Biochemist: A tryptophan sits on a strand of our target, a cold-shock protein, near a cluster of phenylalanines. The binder is an antibody Fv.

The target sequence is: MATGTVKWFNAEKGFGFIAPDDGSADVFAHYSAIASSGYKSLDENQKVEFEVTQGPKGPQAENIRAL

The starting Fv is: VH: QVQLVQSGAEVKKPGSSVKVSCKAFGGNSKAYLFSWVRQAPGQGLEWMGRILEFFEIKNYAQKFQGRVTLIADKSTNTAYMELSSLRSEDTAVYYCAGDFVTSKRDVEDIWGQGTMVTVSS VL: DIQMTQSPSSLSASVGDRVTITCRASQGIGNLLAWYQQKPEKAPKSLIYAGSKLESGVPSRFSGSGSGTDFTLTISSLQPEDFATYYCQQSGYDQATFGGGTKVEIK

Co-folded model of the target and the binder:
Amino acid sequence: MATGTVKWFNAEKGFGFIAPDDGSADVFAHYSAIASSGYKSLDENQKVEFEVTQGPKGPQAENIRAL
Amino acid sequence: QVQLVQSGAEVKKPGSSVKVSCKAFGGNSKAYLFSWVRQAPGQGLEWMGRILEFFEIKNYAQKFQGRVTLIADKSTNTAYMELSSLRSEDTAVYYCAGDFVTSKRDVEDIWGQGTMVTVSS
Amino acid sequence: DIQMTQSPSSLSASVGDRVTITCRASQGIGNLLAWYQQKPEKAPKSLIYAGSKLESGVPSRFSGSGSGTDFTLTISSLQPEDFATYYCQQSGYDQATFGGGTKVEIK
């Protein structure tokens, strides 16, 4: 599990990026990885926890939860 | 500077299929998703669907569900839209739009030049 | 399905006029509303996203307002290059719908 801050998320496009707390590279966040029951979105500067996996365009987040 | 280049105009018979390509050129930027929009002559814009290149997650307008297929080829940075069971009312200019990450906060939409598809008997 | 009702369908105005175009969603869409400009024989150009945020390079005379169901595009001082058709679009990650368009003609 990693923690970080949502850098930005475009709710219309369904993706954005998370800046990890450890200063590693920004992590891609897709709406399908958000652990919520409603409209899946994130807010800029929101604190989150997540798992990091390697995707085709670099690191990506899974199981994104609000902290 | 990124550009989207679409395949050339096509003339099709009713009942056939068409496959339009949309290739990204230039820079180090890569599209994160491709959207498809069409416009019949003299008419407004109509959203058809989109594909997220990373996951090949596809969303289609209800009107086109079952007839449209979106494809992304990561190795060539090319998106395709295939529309089957063509009818005369499918005559339109078909546009692709790619969404590219800007340096700071959001995505930038880049549009292709459009592809005229004419369906006539 | 979310329907977008755009009005007026056309308008005619002089250079320097304030122009207002409205768009109404059949249900609440928060601020998930974009505005596009299209000139004849050209691809659409994005102007505004998230209801009110200007795209890079868009002149400040363009502004968007509204939330929920009622949205407005305003051109504070119409310029000759603003002759075009304008579309609103409700969009989320899983679907989108364009309004019917508003043709702006310059007298």

How should I read the substitutions?

Structural biologist: H: and L: mark the heavy and light chains, each numbered sequentially, and unprefixed residues are the target's. All structures and effects come from computational prediction, not measurement. The starting Fv, our first lead, has no reliably predicted placement on the target.

Biochemist: What does H:N59S + L:Y93L do?

Structural biologist: The predicted effect is neutral, so the start remains the current lead. Neither version docks convincingly, which tells us little about these CDR-H2 and CDR-L3 positions.

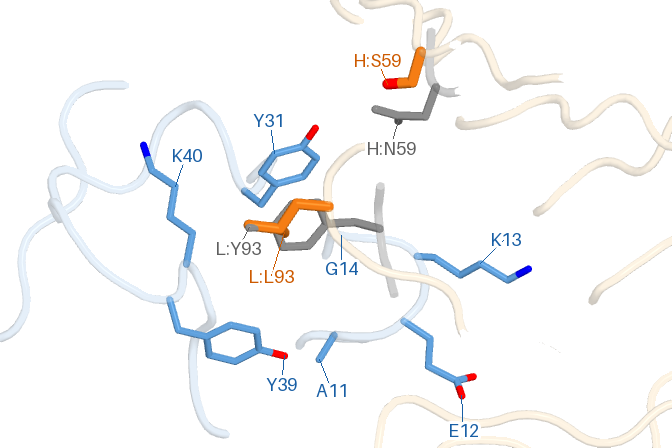
H:N59S + L:Y93L near target Glu12, Tyr31 and Tyr39, with old side chains gray, new ones orange and target residues blue. Each close-up shows one of several predicted models, with close polar atoms joined by dashes; the text follows the consensus of the predictions, so the two can differ.

Biochemist: And H:L52D + H:D106P?

Structural biologist: The predicted effect is positive, and this becomes the current lead. A defined complex emerges: H:Asp52 in CDR-H2 hydrogen-bonds to His30, and H:Pro106 in CDR-H3 rests against Trp8, both on target strands. Carboxylate suits a histidine, and proline's ring suits an aromatic face, though either substitution could be responsible.

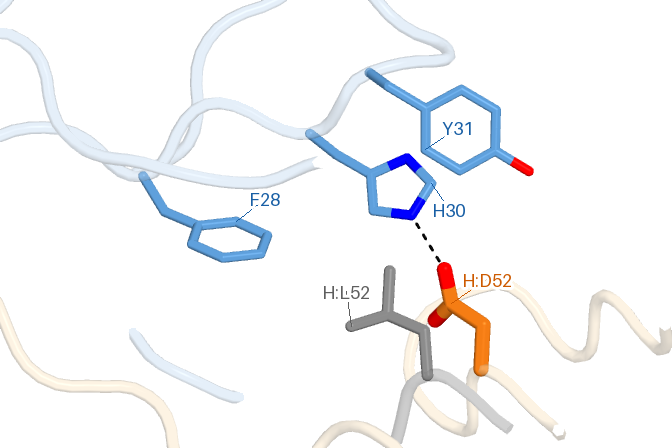
H:L52D with target Phe28, His30 and Tyr31.

Biochemist: Next is H:D52S + H:F55L.

Structural biologist: That has a negative predicted effect. H:Asp52 and H:Phe55 both meet His30 in the current lead, and with serine and leucine the placement becomes uncertain. The smaller side chains may hold the histidine less well.

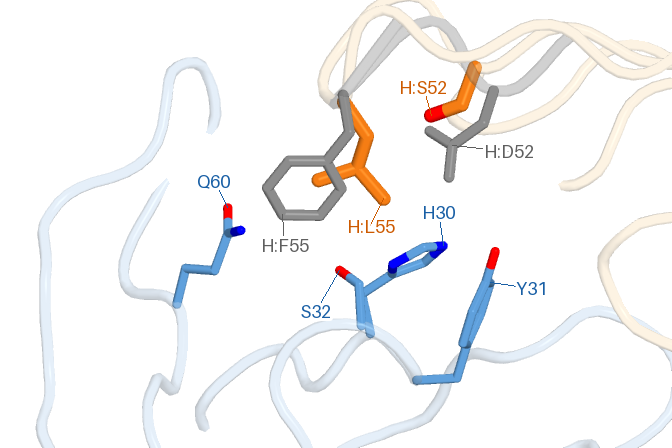
H:D52S + H:F55L near target His30, Tyr31 and Ser32.

Biochemist: How about H:F54Y + H:I57V?

Structural biologist: Essentially no predicted change, so neither is kept. In CDR-H2, H:Tyr54 retains the phenylalanine's contact with Pro56 but gives up Phe28 and Gln60. H:Phe55 picks up Phe28, perhaps compensating. H:Val57 only grazes His30 and Tyr31, as isoleucine does.

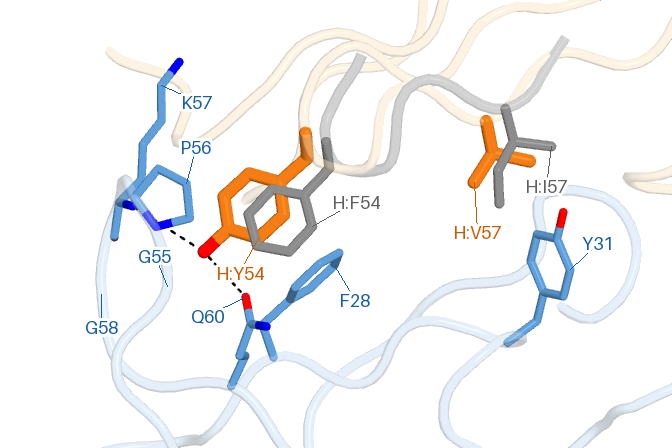
H:F54Y + H:I57V with target Phe28, Tyr31, Pro56 and Gln60.

Biochemist: What happens with H:F55Y + L:Y93S?

Structural biologist: The predicted effect is strongly negative, and the docking is no longer dependable. In the current lead, L:Tyr93 lies against Gly14, Tyr31, Tyr39 and Lys40, and hydrogen-bonds with Glu12, Tyr39 and Lys40. Serine probably cannot fill that space, although the hydroxyl added at H:55, beside His30, may also contribute.

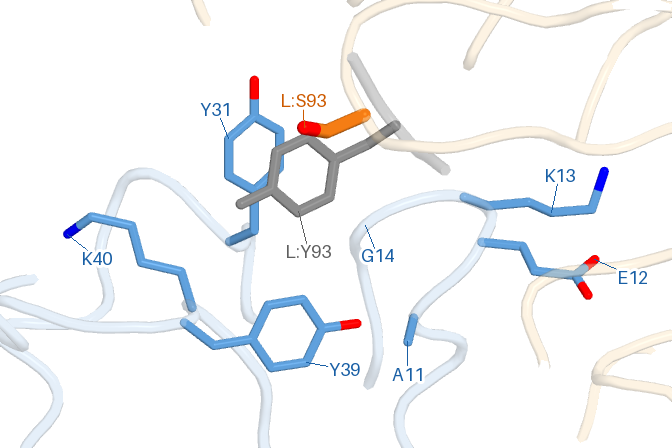
L:Y93S with target Glu12, Gly14, Tyr31, Tyr39 and Lys40.

Biochemist: And L:S91I + L:Y93A?

Structural biologist: Strongly negative in the prediction, with no settled complex. Alanine removes the same ring, while isoleucine may crowd Glu12 where the small L:Ser91 fits against it.

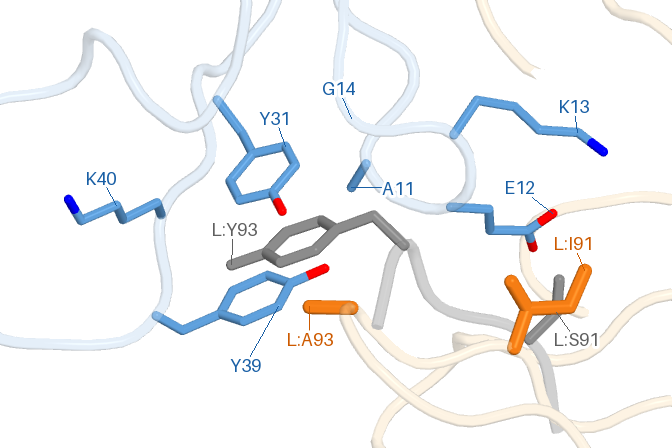
L:S91I + L:Y93A near target Glu12, Tyr31 and Tyr39.

Biochemist: What about H:T102R + L:G92D?

Structural biologist: This step has a large negative predicted effect. H:Thr102 only brushes Trp8 and Phe17, and L:Gly92 brushes Glu12 and Tyr39, yet the variant finds no clear placement. Those light contacts explain little; added bulk, repulsion from Glu12 or lost glycine flexibility are possibilities.

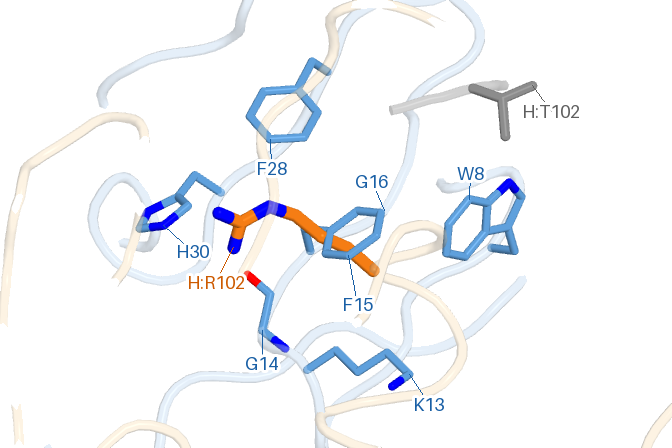
H:T102R laid onto the earlier design's pose, near target Trp8, Phe15 and Phe28.

Biochemist: Then H:D109N + L:S91G?

Structural biologist: The predicted effect is neutral, and the current lead stays. Asparagine forfeits the CDR-H3 salt bridge to Lys13, and glycine hardly reaches Glu12. Other contacts rearrange, with H:Val101 gaining Trp8 and H:Val107 gaining Phe15, which may offset the losses.

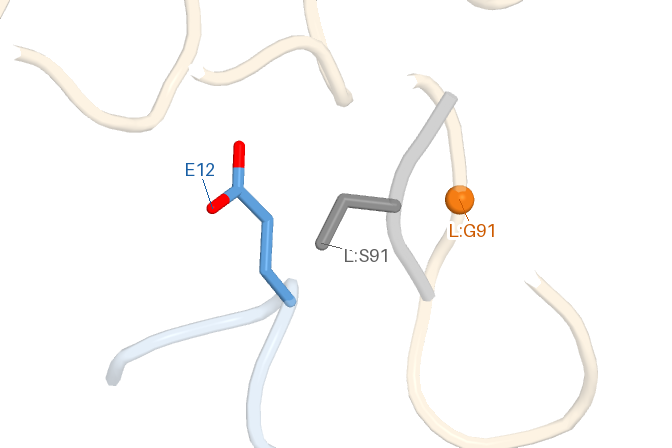
L:S91G beside target Glu12.

Biochemist: How does H:V101I + L:L32V fare?

Structural biologist: Its predicted effect is negative, leaving the placement in doubt. H:Val101 sits against Phe17 and Phe28, and L:Leu32 in CDR-L1 against Ala11 and Tyr39. Both stay hydrophobic, so shape probably matters at one or both sites.

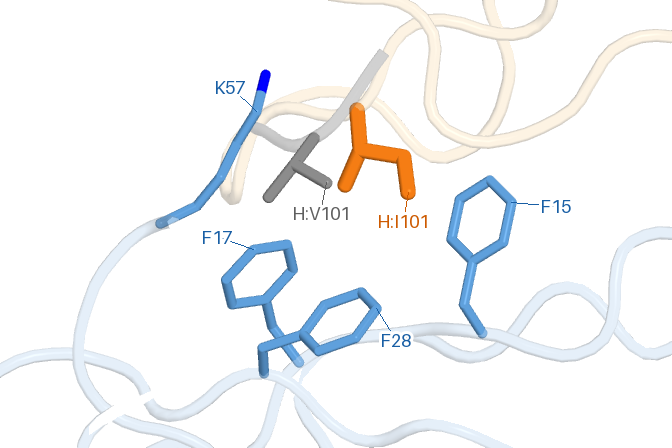
H:V101I with target Phe15, Phe17, Phe28 and Lys57.

Biochemist: And H:D99V + H:R105E?

Structural biologist: The prediction is positive, and both carry forward in the current lead. H:Val99 keeps the aspartate's contacts with Lys13 and Phe15 but not its salt bridge to Lys13. H:Glu105 makes no lasting contact, whereas arginine touches Trp8 and pairs with Glu44. Meanwhile H:Val107 settles against Trp8 and Phe15. Nonpolar contact with these rings may be worth more than the lost charge pairs.

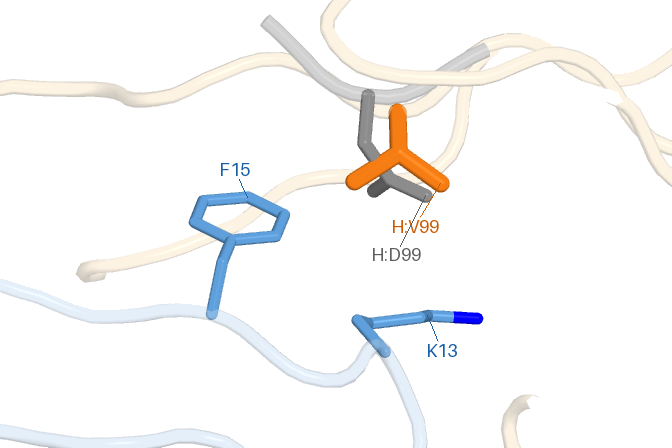
H:D99V with target Lys13 and Phe15.

Biochemist: What of H:A31I + H:D52N?

Structural biologist: No appreciable effect is predicted, so neither is adopted. In CDR-H1, isoleucine loses alanine's faint contact with Lys57. H:Asn52 drops the hydrogen bond to His30, while H:Tyr32 gains one to the Lys13 backbone. The aspartate's bond thus looks dispensable here.

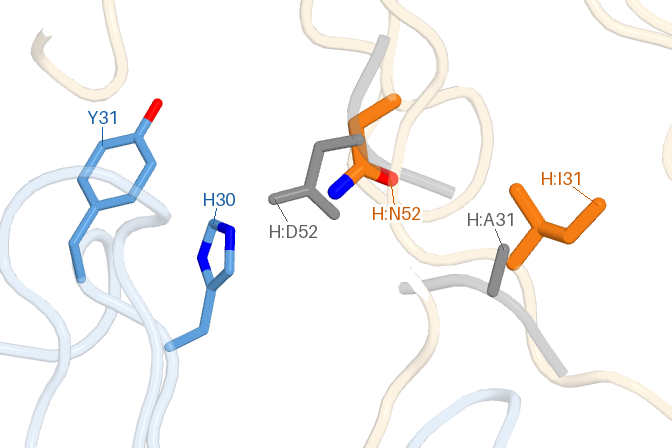
H:A31I + H:D52N with target His30 and Tyr31.

Biochemist: Now H:F55R + L:Y93R.

Structural biologist: The predicted effect is strongly negative. H:Arg55 still touches His30, and adds a hydrogen bond to Ser32 and a salt bridge to Glu62. L:Arg93 keeps several of tyrosine's neighbors but loses the backbone pairing with Glu12, and H:Phe54 leaves Pro56. The contacts don't fully explain the drop, though a flexible arginine may be a poor stand-in for a rigid ring.

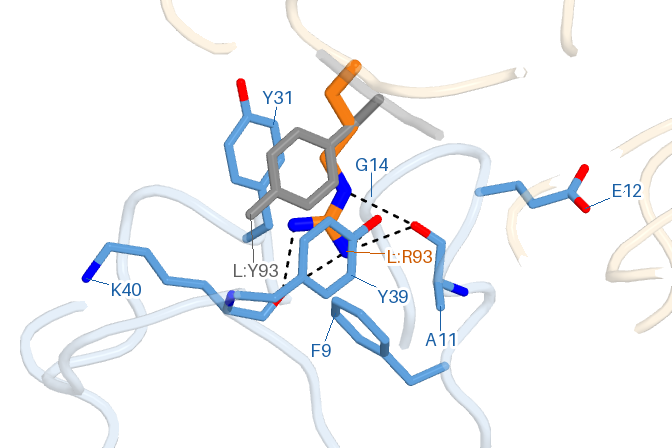
L:Y93R with target Ala11, Glu12, Tyr31, Tyr39 and Lys40.

Biochemist: And H:R50S + L:Y49I?

Structural biologist: A negative effect is predicted. H:Arg50 in CDR-H2 hydrogen-bonds to the Lys13 backbone, which serine seems too short to reach. In the framework, L:Ile49 presses against Glu12, where tyrosine only skims Asn10 and Glu12. The missing arginine bond is a plausible cause, but it isn't isolated.

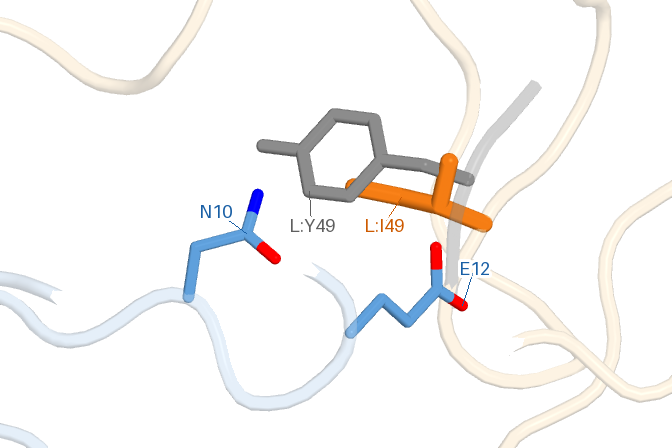
L:Y49I beside target Asn10 and Glu12.

Biochemist: What comes of H:F55Q + H:D109E?

Structural biologist: The predicted effect is strongly positive, making this the current lead. H:Gln55 keeps phenylalanine's contact with His30 and adds a hydrogen bond to it. H:Glu109 preserves the Lys13 salt bridge with a longer side chain. H:Leu33 also gains Phe15, and H:Asn59 bonds to Tyr31 in the target's helix. Better polar pairing may seat the heavy chain more snugly, though the credit can't be divided.

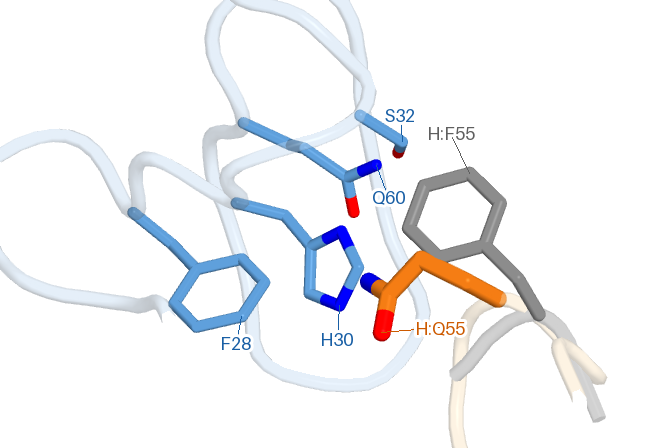
H:F55Q with target Phe28, His30, Ser32 and Gln60.

Biochemist: How about H:K30S + L:Y93N?

Structural biologist: That is strongly negative in the prediction. H:Ser30 in CDR-H1 keeps the backbone hydrogen bond to Lys57 and adds a side-chain one, but L:Asn93 retains only a glancing touch on Tyr39. The bonds from H:Gln55, H:Asn59 and L:Ser91 to His30, Tyr31 and Glu12 also disappear. Losing the tyrosine is the likelier cause.

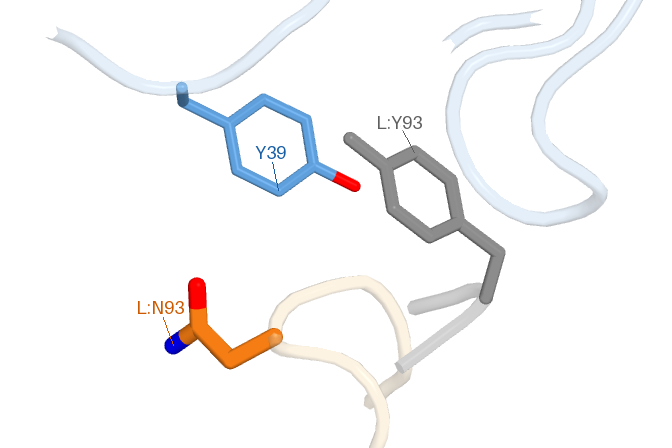
L:Y93N near target Tyr39, with the old binder laid onto the new pose.

Biochemist: And H:V107L + L:L32V?

Structural biologist: A large negative effect is predicted. H:Leu107 extends valine's contacts from Trp8 and Phe15 to Asn10 and Lys13, but H:Pro106 comes off Trp8 and H:Gln55 loses its His30 bond. L:Val32 no longer reaches Ala11. Leucine may displace CDR-H3, although L:L32V also features in an earlier negative step and could be the cause.

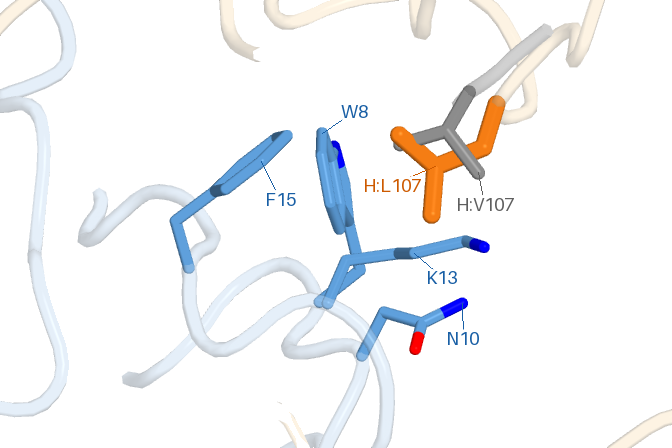
H:V107L with target Trp8, Asn10, Lys13 and Phe15.

Biochemist: What does H:Y32W + H:E109Q give?

Structural biologist: A strongly negative predicted effect. H:Tyr32 nestles against Phe15, Phe28 and Lys57, while tryptophan holds no stable contact, perhaps being too large. H:Gln109 reduces the Lys13 salt bridge to a hydrogen bond, and H:Phe54 shifts away from Pro56 and Lys57. The earlier amide at H:109 is tolerated, which points toward the tryptophan, albeit in a different background.

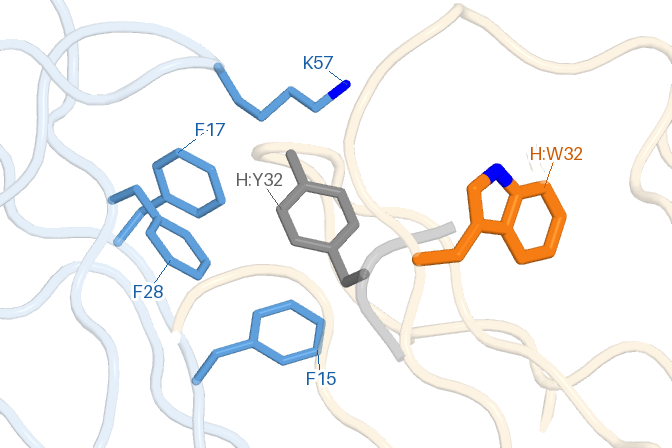
H:Y32W with target Phe15, Phe17, Phe28 and Lys57.

Biochemist: Which design comes out best?

Structural biologist: The one carrying H:L52D + H:F55Q + H:D99V + H:R105E + H:D106P + H:D109E. Its predicted effect relative to the start is strongly positive, and its interface is confidently modelled.

Its sequence is: VH: QVQLVQSGAEVKKPGSSVKVSCKAFGGNSKAYLFSWVRQAPGQGLEWMGRIDEFQEIKNYAQKFQGRVTLIADKSTNTAYMELSSLRSEDTAVYYCAGVFVTSKEPVEEIWGQGTMVTVSS VL: DIQMTQSPSSLSASVGDRVTITCRASQGIGNLLAWYQQKPEKAPKSLIYAGSKLESGVPSRFSGSGSGTDFTLTISSLQPEDFATYYCQQSGYDQATFGGGTKVEIK

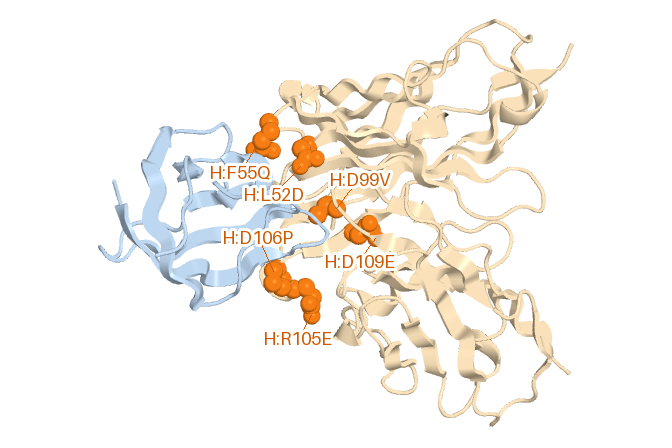
The final complex, with the target pale blue, the binder pale orange and side chains that differ from the start as orange spheres.

Biochemist: So what does this target want from a binder?

Structural biologist: The predictions favor compact nonpolar side chains over Trp8, Phe15 and Phe17, supplied by H:Val99, H:Val101, H:Pro106 and H:Val107, with H:Leu33 alongside. H:Tyr32 covers Phe15 and Phe28, and H:Phe54 meets the Pro56 and Lys57 loop. The light chain contributes L:Tyr93, whose ring sits among Gly14, Tyr31, Tyr39 and Lys40, and L:Leu32 against Ala11 and Tyr39.

Around those contacts, they favor well-placed polar partners: H:Gln55 and H:Asp52 for His30, H:Asn59 for Tyr31, H:Arg50 for the Glu12 and Lys13 backbone, a small L:Ser91 for Glu12, and H:Glu109 for Lys13's charge.

Since every step pairs substitutions, single-position rules remain inferences. Still, the predictions argue against replacing L:Tyr93, enlarging H:Tyr32, H:Val101 or H:Val107, shortening L:Leu32 or H:Arg50, and adding charged bulk at H:102 or L:92. They favor a close fit to the aromatic surface over extra salt bridges.